The target was a bacterial DUF2190 family protein.

Target sequence: MASGPAKFVQEGGSIDYTPGADVLVGAVVVQADLIGITQAPIKAGQLGSIAVTGVFDFNKAVGAGSAIPAGTLTYWDAAAQNATKNAAAGANKLIGKAVKATVDADTIVRVRLQQ

Starting antibody Fv, with each chain numbered sequentially: VH: EVQLVQSGAEVKKPGASVKVSCKASGYIEISYEIYWVRQAPGQGLEWIGEINTHDGDTNFNEKFKSRATLTVDTSTSTAYLELSSLRSEDTAVYYCARYHENYYWGQGTLVTVSS VL: DIQMTQSPSSLSASVGDRVTITCKASQNVDKALAWFQQKPGKAPKGLIRSANILLSGVPSRFSGSGSGTDFTLTISSLQPEDFATYYCQQTRQKTQTFGQGTKVEIK

Modelled complex:
């Protein structure tokens, strides 16, 4: 019996990931247009997983202009290791949308992954 | 699909001001950035600045900071660039642009500054 | 500000040629580098973001490479519709800057 060109593999809340270096829990992994979060440490070369859905708390910069309003498209600044409302014209990978408003003094922003 | 539609061509005298509008239509997030870029005849692209449409936060090229004002009217989904103290070297096509997964550019607005 | 220098400033090539355009940043911009195509009388069109990620709707003959200060746009087999000016742009800093452009002419 022939089947179509696609086959179900898994539900897809998490996906396979083999890092090139050791990663800690809560690492933000960027793979082109995909963002994933490690939920356990993974040693270099070992098969682990990254969550690609869900709601996560991300570090956020503090100071003037850093507030992220609720519902705002929120991006990952890998150089700063912070979530930000600034896309930097595509340099920052989209995480998803902030689910709660923040103020400039907040160090954390809660974001629902949406990719 | 997102479209950015700009106001029509303008002719100004040196020392005057110009205000270019950029209306966004189609899918619109509560928060996004509008970028402003200009191109003098026969020349390359020059970044002017950006504005976050939710909170009005701005970043400017220092060259324009003292003369440029960026604003948004969220009720009409329209961003504005106002450039004051115009000089002949400000003759250019002015573009607005938006990034979300891809780049969306307005059609451009020719501003001619001549005595 | 970070200066972006493109080379060459212009080139002529035949349909089917492999074309390479380079962009050099005066400081490290990591991978925060985009490439745009602009045809005469038209707004720019995005080709590549983050140095090497092809944007939707862009033909696969376009590719980007590099990180840090040295970046390359490659057109693997030049087509007649690729006659245009190409710009790089860094977005690592708040003040963004474009290269001066590379004009590609079809022989």
């Amino acid at each position: 019996m022939a089947s179509g060109p696609a086959k179900f593999v898994q539900e897809g809340g998490s996906i396979d990931y083999t890092p090139g270096a050791d990663v800690l829990v809560g690492a933000v992994v960027v793979q082109a247009d995909l963002i994933g979060i490690t939920q356990a440490p993974i040693k270099a070369g070992q098969l682990g997983s990254i969550a690609v859905t869900g709601v996560f708390d991300f570090n956020k910069a503090v100071g003037a202009g850093s507030a992220i309003p609720a519902g705002t498209l929120t991006y990952w600044d890998a150089a700063a290791q912070n979530a930000t409302k600034n896309a930097a014209a595509g340099a920052n990978k989209l995480i998803g949308k902030a689910v709660k408003a923040t103020v400039d003094a907040d160090t954390i922003v809660r974001v629902r992954l949406q990719q | 699909e997102v479209q950015l539609v700009q106001s029509g061509a303008e002719v100004k005298k040196p020392g005057a001001s110009v205000k270019v509008s950029c209306k966004a239509s189609g899918y619109i997030e509560i928060s996004y950035e509008i970028y402003w870029v200009r191109q003098a005849p026969g020349q390359g692209l020059e970044w002017i600045g950006e504005i976050n449409t939710h909170d009005g936060d701005t970043n400017f090229n220092e060259k324009f900071k003292s003369r440029a004002t960026l604003t948004v009217d969220t009720s009409t989904s329209t961003a504005y660039l106002e450039l004051s103290s115009l000089r002949s070297e400000d003759t250019a096509v002015y573009y607005c642009a938006r990034y979300h997964e891809n780049y969306y550019w307005g059609q451009g607005t020719l501003v001619t500054v001549s005595s | 500000d970070i200066q972006m220098t493109q080379s060459p400033s212009s080139l002529s090539a035949s349909v089917g040629d492999r074309v390479t355009i380079t962009c050099k940043a005066s400081q490290n911009v990591d991978k925060a580098l985009a490439w745009f195509q602009q045809k005469p009388g038209k707004a720019p069109k995005g080709l590549i973001r983050s140095a090497n990620i092809l944007l939707s709707g862009v033909p696969s003959r376009f590719s980007g490479s590099g990180s840090g200060t040295d970046f390359t746009l490659t057109i693997s087999s030049l087509q007649p519709e690729d006659f245009a000016t190409y710009y790089c742009q860094q977005t690592r800093q708040k003040t963004q800057t474009f290269g001066q452009g590379t004009k590609v002419e079809i022989k």

All structures were modelled, and each outcome reflects a computed assessment of the interface, not a measured affinity.

## Mutant 1: position 54 in CDR-H2

The heavy-chain change H54N raised predicted affinity relative to the starting design. His54 had rested against target Pro69, whereas the smaller Asn54 formed a hydrogen bond with Thr72, on a target strand. An amide is a natural partner for a threonine, and this pairing may have contributed. So may the new light-chain contacts, Asp30 with target Ala79 and Arg49 with target Gly90. This mutant became the current lead.

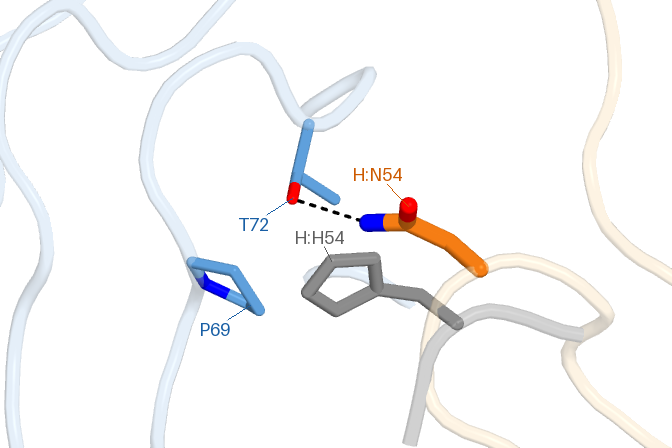
Heavy-chain H54N near target Pro69 and Thr72, with the old side chain in gray, the new one in orange and target residues in blue. Each close-up shows one of several predicted models, with close polar atoms joined by dashes; the text counts only contacts that most of the models share.

## Mutant 2: position 33 in CDR-H1

Heavy-chain E33H was predicted to be deleterious. Glu33 had lain against a target loop at Asn86 and Ala87 and hydrogen-bonded to the Ala87 backbone. His33 lost that bond and only grazed Lys85, Asn86 and Ala87. A rigid ring probably could not place its polar atoms where the flexible glutamate had. Glu33 was retained.

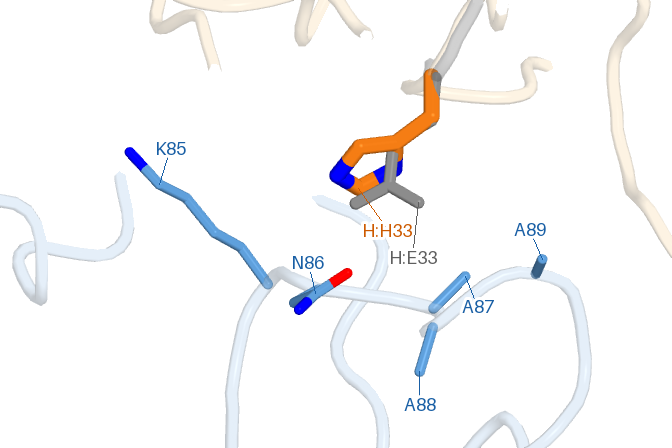
Heavy-chain E33H beside target residues Lys85 to Ala89.

## Mutant 3: position 31 in CDR-H1

Predicted affinity was essentially unchanged by heavy-chain S31T. Ser31 had only brushed target Leu73 and Tyr75, and Thr31 made no consistent contact. Adding a methyl group at so peripheral a site apparently mattered little, and the current lead kept its serine.

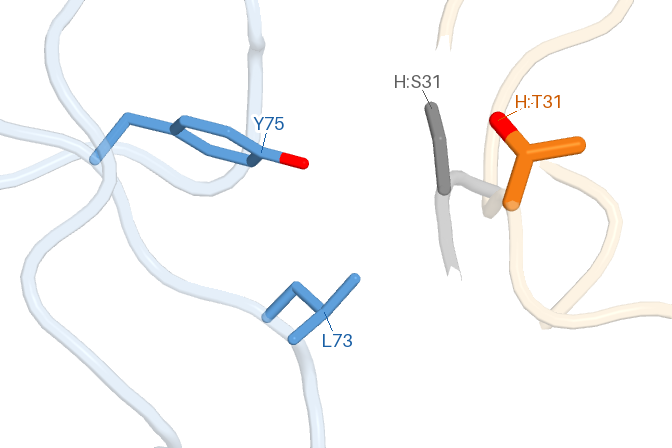
Heavy-chain S31T near target Leu73 and Tyr75.

## Mutant 4: position 54 in CDR-H2

Heavy-chain N54Y was predicted to be neutral. Tyr54 gave up the hydrogen bond to target Thr72 and leaned on Pro69 instead. Elsewhere in the heavy chain, Ile30 gained contact with target Thr72, while Tyr32 left Thr72 and Leu73, and Tyr103 no longer lay against Ala89. Aromatic rings pair well with proline, so the gains and losses may have balanced. The Thr72 bond thus appeared replaceable, but Asn54 stayed.

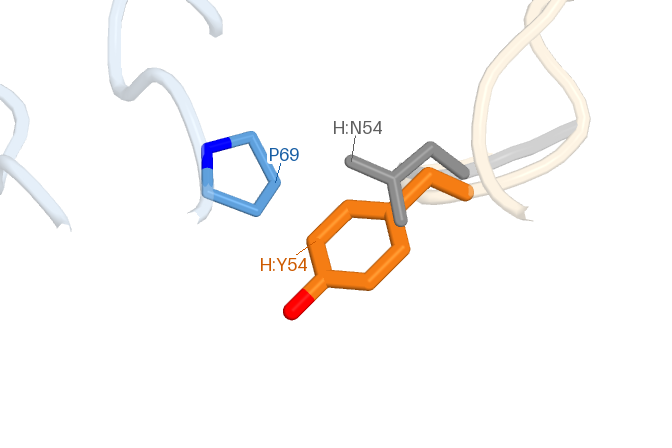
Heavy-chain N54Y beside target Pro69, with the earlier binder superimposed on the new pose.

## Mutant 5: position 30 in CDR-L1

The light-chain change D30Y was predicted to be tolerated, with no clear gain. Both Asp30 and Tyr30 sat against target Ala79. The large ring found no further partner, which suggested that neither charge nor size was critical here. The change was not carried forward.

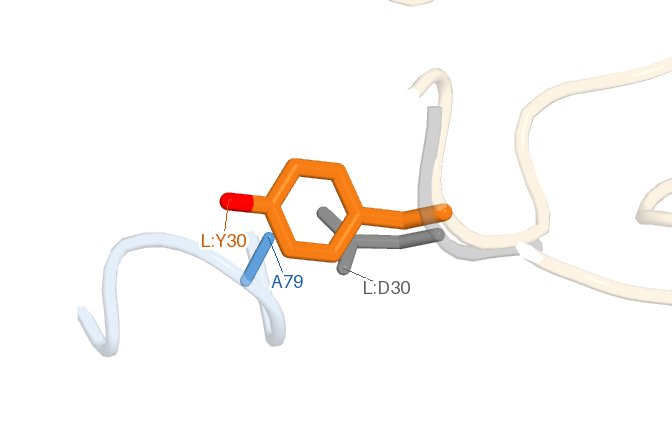
Light-chain D30Y next to target Ala79.

## Mutant 6: position 52 in CDR-H2

Heavy-chain N52F was predicted to strengthen binding. Asn52 had scarcely reached target Lys85, whereas Phe52 lay against both Lys85 and Asn86. The ring probably filled spare room and covered the hydrocarbon stem of the lysine, leaving its charged tip available to heavy-chain Asp55 and Asp57.

Heavy-chain Ser31 and light-chain Ser50 also gained hydrogen bonds to the target backbone, at Leu73 and Ala91 respectively. Heavy-chain Asp55 came against target Pro69, while heavy-chain Tyr32 lost contact with Thr72 and Leu73. The mutant replaced the current lead.

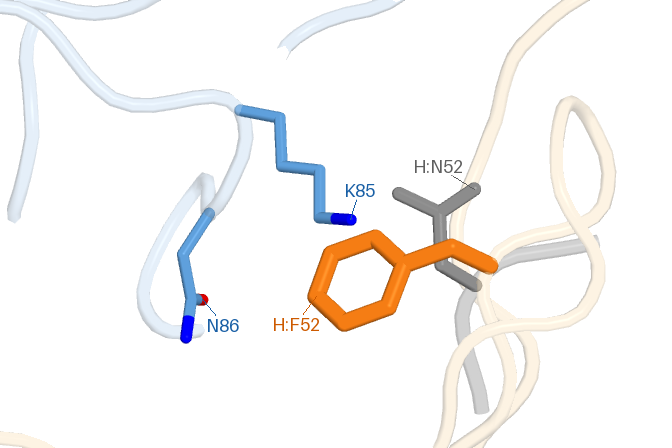
Heavy-chain N52F beside target Lys85 and Asn86.

## Mutant 7: position 57 in CDR-H2

With heavy-chain D57E, predicted affinity fell. Asp57 had formed a salt bridge with target Lys85, but Glu57 lay against Gly65 instead, and heavy-chain Asp55 lost its contact with target Pro69. The charge was the same, so the extra methylene had probably carried the carboxylate out of position for the lysine. Asp57 was kept.

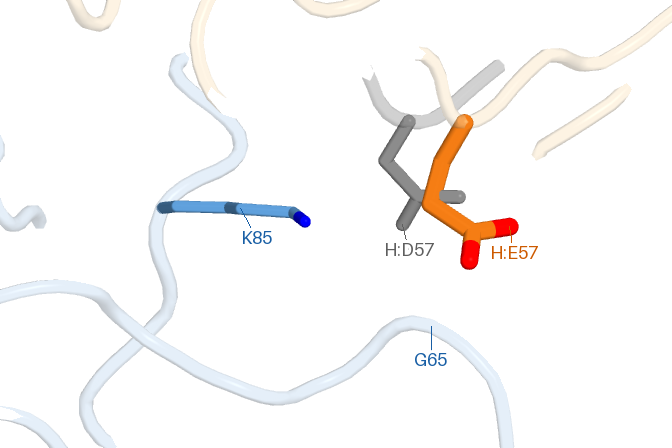
Heavy-chain D57E with target Gly65 and Lys85.

## Mutant 8: CDR-H1, CDR-H3 and CDR-L1

Heavy-chain E33Q + heavy-chain E101Y + light-chain A32H was predicted to be beneficial. Gln33 preserved the glutamate's contact with target Asn86 and its bond to the Ala87 backbone, and added a hydrogen bond to Asn86. Unlike a carboxylate, an amide can both donate and accept such bonds. Tyr101 lightly touched target Leu94, where Glu101 had had no regular partner. His32 settled against target Ala91, which Ala32 had only skimmed, and hydrogen-bonded to Asn92.

Heavy-chain Tyr32 regained target Leu73, while heavy-chain Ser31 lost its bond to that residue's backbone. No change was tested alone, so the benefit could not be assigned to any one of them. All three entered the current lead.

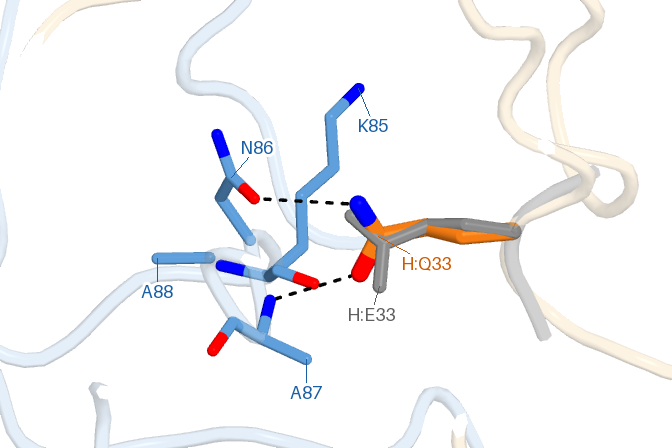
Heavy-chain E33Q beside target residues Lys85 to Ala88.

## Mutant 9: CDR-H2 and CDR-L1

Heavy-chain F52N + heavy-chain D57F + light-chain H32Y was predicted to weaken binding greatly. Asn52 kept only a marginal contact with target Lys85, and Phe57 exchanged the Lys85 salt bridge for contact with Ala64 and Gly65. Light-chain Tyr32 reached further than histidine, hydrogen-bonding to target Asp77 and Asn92 and touching Ala79, Ala88, Ala91 and Asn92. However, light-chain Arg92 lost its salt bridge with target Asp77, and light-chain Arg49 no longer rested on Gly90. Heavy-chain Glu29 gained a salt bridge with target Lys97.

A weaker hold on Lys85 was a plausible cause, consistent with mutants 6 and 7, but the separate effects were unresolved. None of these changes was adopted.

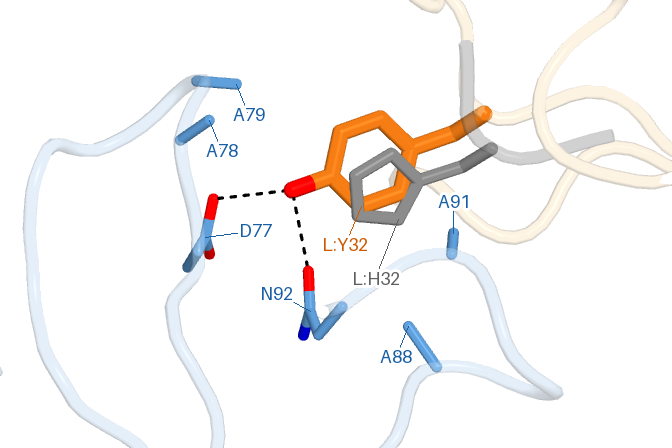
Light-chain H32Y among target Asp77, Ala78, Ala79, Ala88, Ala91 and Asn92.

## Mutant 10: position 103 in CDR-H3

Heavy-chain Y103F was predicted to be advantageous. Tyr103 had lain against target Ala89 and hydrogen-bonded to its backbone, and Phe103 kept only the nonpolar contact. The contacts alone did not explain why losing a bond should help. Possibly the hydroxyl had not repaid the cost of its burial, and a plain ring better suited the alanine. This mutant became the current lead.

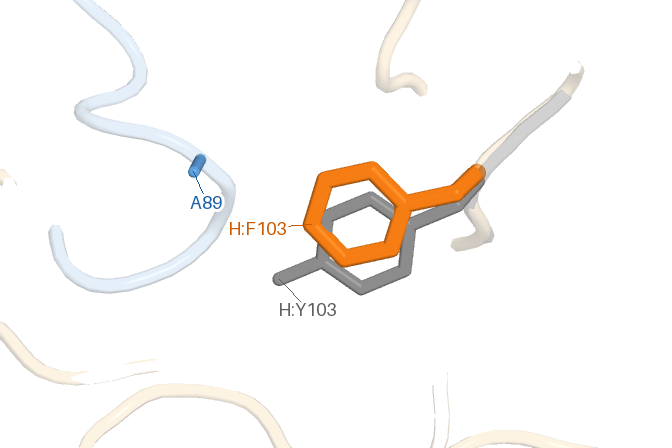
Heavy-chain Y103F against target Ala89.

## Mutant 11: position 54 in CDR-H2

Predicted affinity fell with heavy-chain N54R. Arg54 lost the hydrogen bond to target Thr72 and lay along Pro69. In the heavy chain, His100 gained contact and a hydrogen bond with target Tyr75, and Tyr101 took over the Gly90 contact from Tyr99. Because tyrosine at position 54 had given up the same Thr72 bond without penalty, its loss was an incomplete explanation. A long, positively charged side chain may simply have suited this site poorly. Asn54 remained.

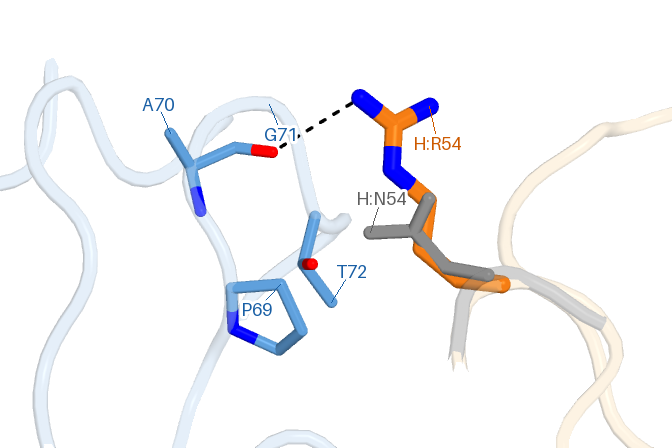
Heavy-chain N54R beside target residues Pro69 to Thr72.

## Mutant 12: position 100 in CDR-H3

Heavy-chain H100G was predicted to be severely damaging. His100 had made only glancing contact with target Leu73 and Leu94, and Gly100 had no stable contact. Heavy-chain Ile30 and Tyr32 gained hydrogen bonds to target Tyr75 and the Leu73 backbone, respectively, while light-chain Arg49 came near the like-charged target Lys93. The lost contacts seemed too slight for so large an effect. Glycine may instead have loosened CDR-H3, which also presented Tyr99 and Phe103. His100 was retained.

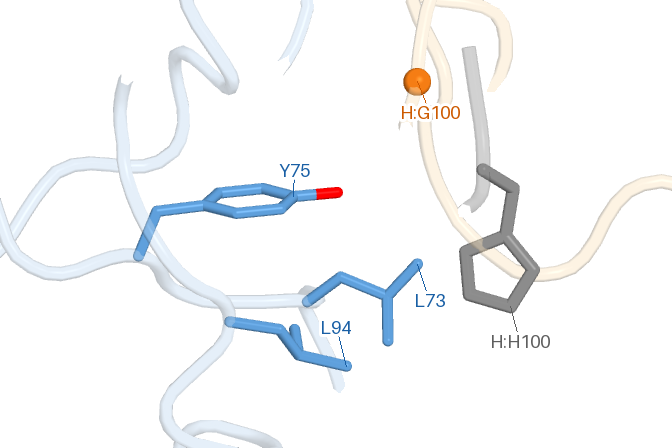
Heavy-chain H100G near target Leu73, Tyr75 and Leu94.

## Mutant 13: position 29 in CDR-H1

Heavy-chain E29F caused a steep fall in predicted affinity. Glu29 had no persistent target contact in the current lead, and the mutant could not be placed reliably on the target, so contacts offered no explanation. Glu29 had formed a salt bridge with target Lys97 in the starting design and in mutant 9. Its charge may therefore still have been useful, or phenylalanine may have disturbed the loop. The change was discarded.

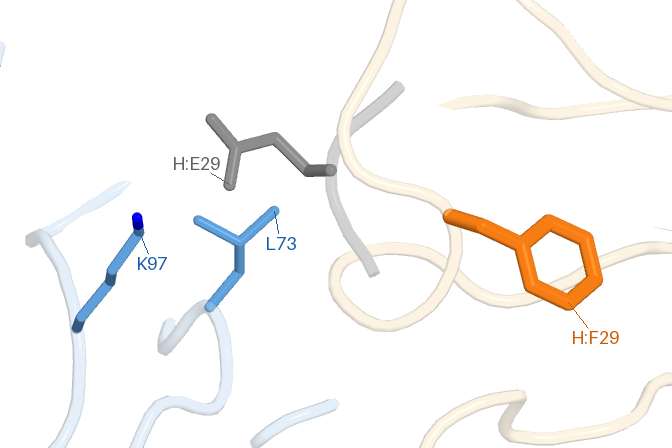
Heavy-chain E29F near target Leu73 and Lys97, with the mutant superimposed on the earlier design's pose.

## Mutant 14: position 91 in CDR-L3

Light-chain T91L was predicted to be harmful. Both side chains contacted target Ala88 and Ala89, but only Thr91 hydrogen-bonded to the Ala88 backbone. Leucine added bulk without reaching new residues, and probably left that backbone group short of a partner. The current lead kept Thr91.

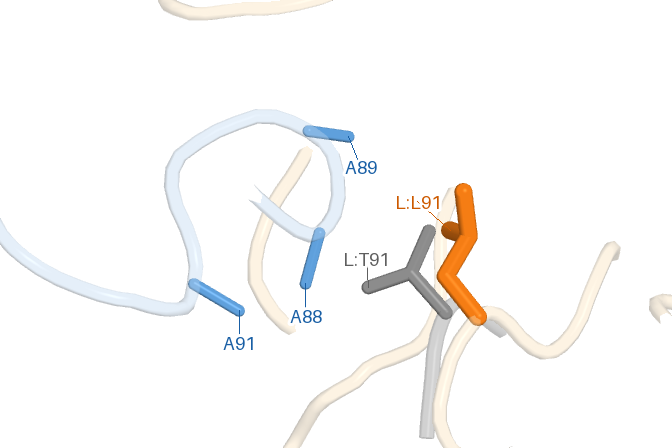
Light-chain T91L beside target Ala88, Ala89 and Ala91.

## Mutant 15: position 99 in CDR-H3

Heavy-chain Y99E was predicted to be strongly deleterious. Tyr99 had covered target Ala89 and Gly90, whereas Glu99 touched only Ala89. Heavy-chain Phe52 also lost target Asn86, and light-chain Arg49 approached the positive charge of target Lys93. New contacts of heavy-chain Glu29 and Tyr101, with target Leu73 and Asp33 respectively, did not compensate. A flat ring can lie close to alanine and glycine, whereas a carboxylate there was probably costly to bury. Tyr99 was kept.

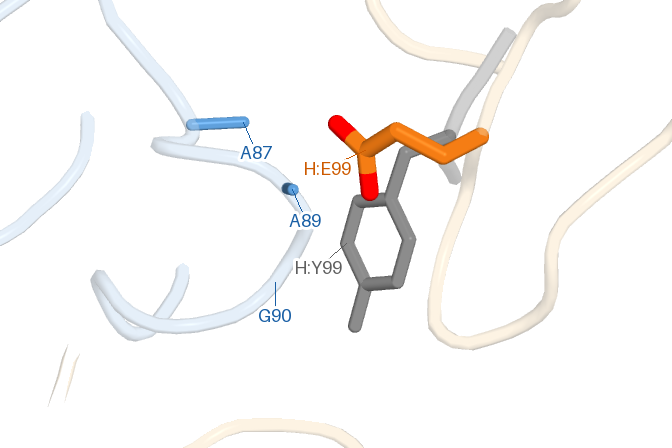
Heavy-chain Y99E near target Ala87, Ala89 and Gly90.

## Mutant 16: position 33 in CDR-H1

Predicted affinity dropped sharply with heavy-chain Q33L. Gln33 had hydrogen-bonded to target Asn86 and the Ala87 backbone, which a leucine side chain cannot do, and no dependable binding pose emerged for the mutant. Taken with the histidine result, this suggested that the site needed a flexible polar side chain with the reach of glutamine or glutamate. Gln33 stayed.

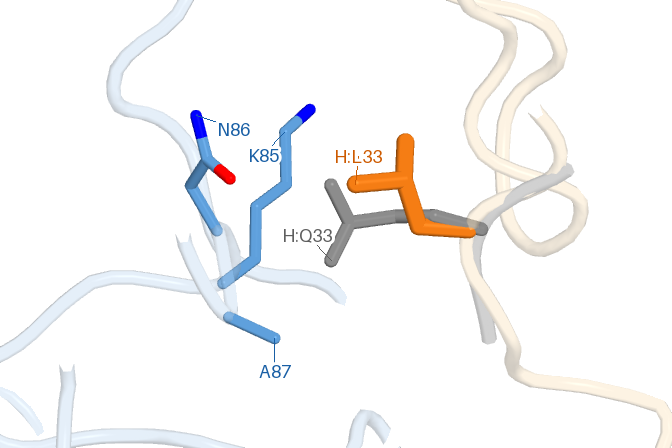
Heavy-chain Q33L near target Lys85, Asn86 and Ala87, with the mutant overlaid on the earlier design's pose.

## Final design and target preferences

The best design overall was mutant 10, carrying heavy-chain E33Q + N52F + H54N + E101Y + Y103F and light-chain A32H. Its predicted affinity was far above that of the starting design, although its interface was modelled with only moderate confidence.

Final sequence: VH: EVQLVQSGAEVKKPGASVKVSCKASGYIEISYQIYWVRQAPGQGLEWIGEIFTNDGDTNFNEKFKSRATLTVDTSTSTAYLELSSLRSEDTAVYYCARYHYNFYWGQGTLVTVSS VL: DIQMTQSPSSLSASVGDRVTITCKASQNVDKHLAWFQQKPGKAPKGLIRSANILLSGVPSRFSGSGSGTDFTLTISSLQPEDFATYYCQQTRQKTQTFGQGTKVEIK

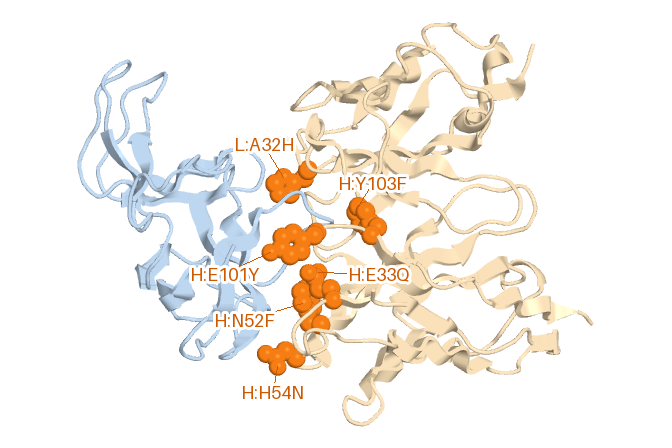
The final complex, with the target in pale blue, the binder in pale orange and side chains that differ from the start as orange spheres.

The modelled interface centred on the target loop from Lys85 to Asn92. Around Lys85, the predictions favored an aromatic ring at heavy-chain 52 and a short acid at heavy-chain 57, alongside Asp55. Over Ala89 and Gly90 they favored heavy-chain aromatics, with tyrosine at 99 and phenylalanine at 103. The loop's polar groups were best served by well-placed hydrogen-bonding partners: glutamine or glutamate at heavy-chain 33, and threonine at light-chain 91.

Around this core, heavy-chain 54 did equally well with asparagine or tyrosine, and light-chain Arg49 and Arg92 paired with target Asp33 and Asp77. Heavy-chain Tyr101 and light-chain His32 were supported only as a group with Gln33. Heavy-chain 31 and light-chain 30 tolerated the changes tried.

The predictions disfavored leucine in place of the polar anchors at heavy-chain 33 and light-chain 91. In the heavy chain, they also disfavored histidine at 33, arginine at 54, a longer acid at 57 and an acid at 99. Heavy-chain Glu29 and His100 were best left in place, since replacing them with phenylalanine and glycine, respectively, was predicted to be very costly despite their sparse contacts.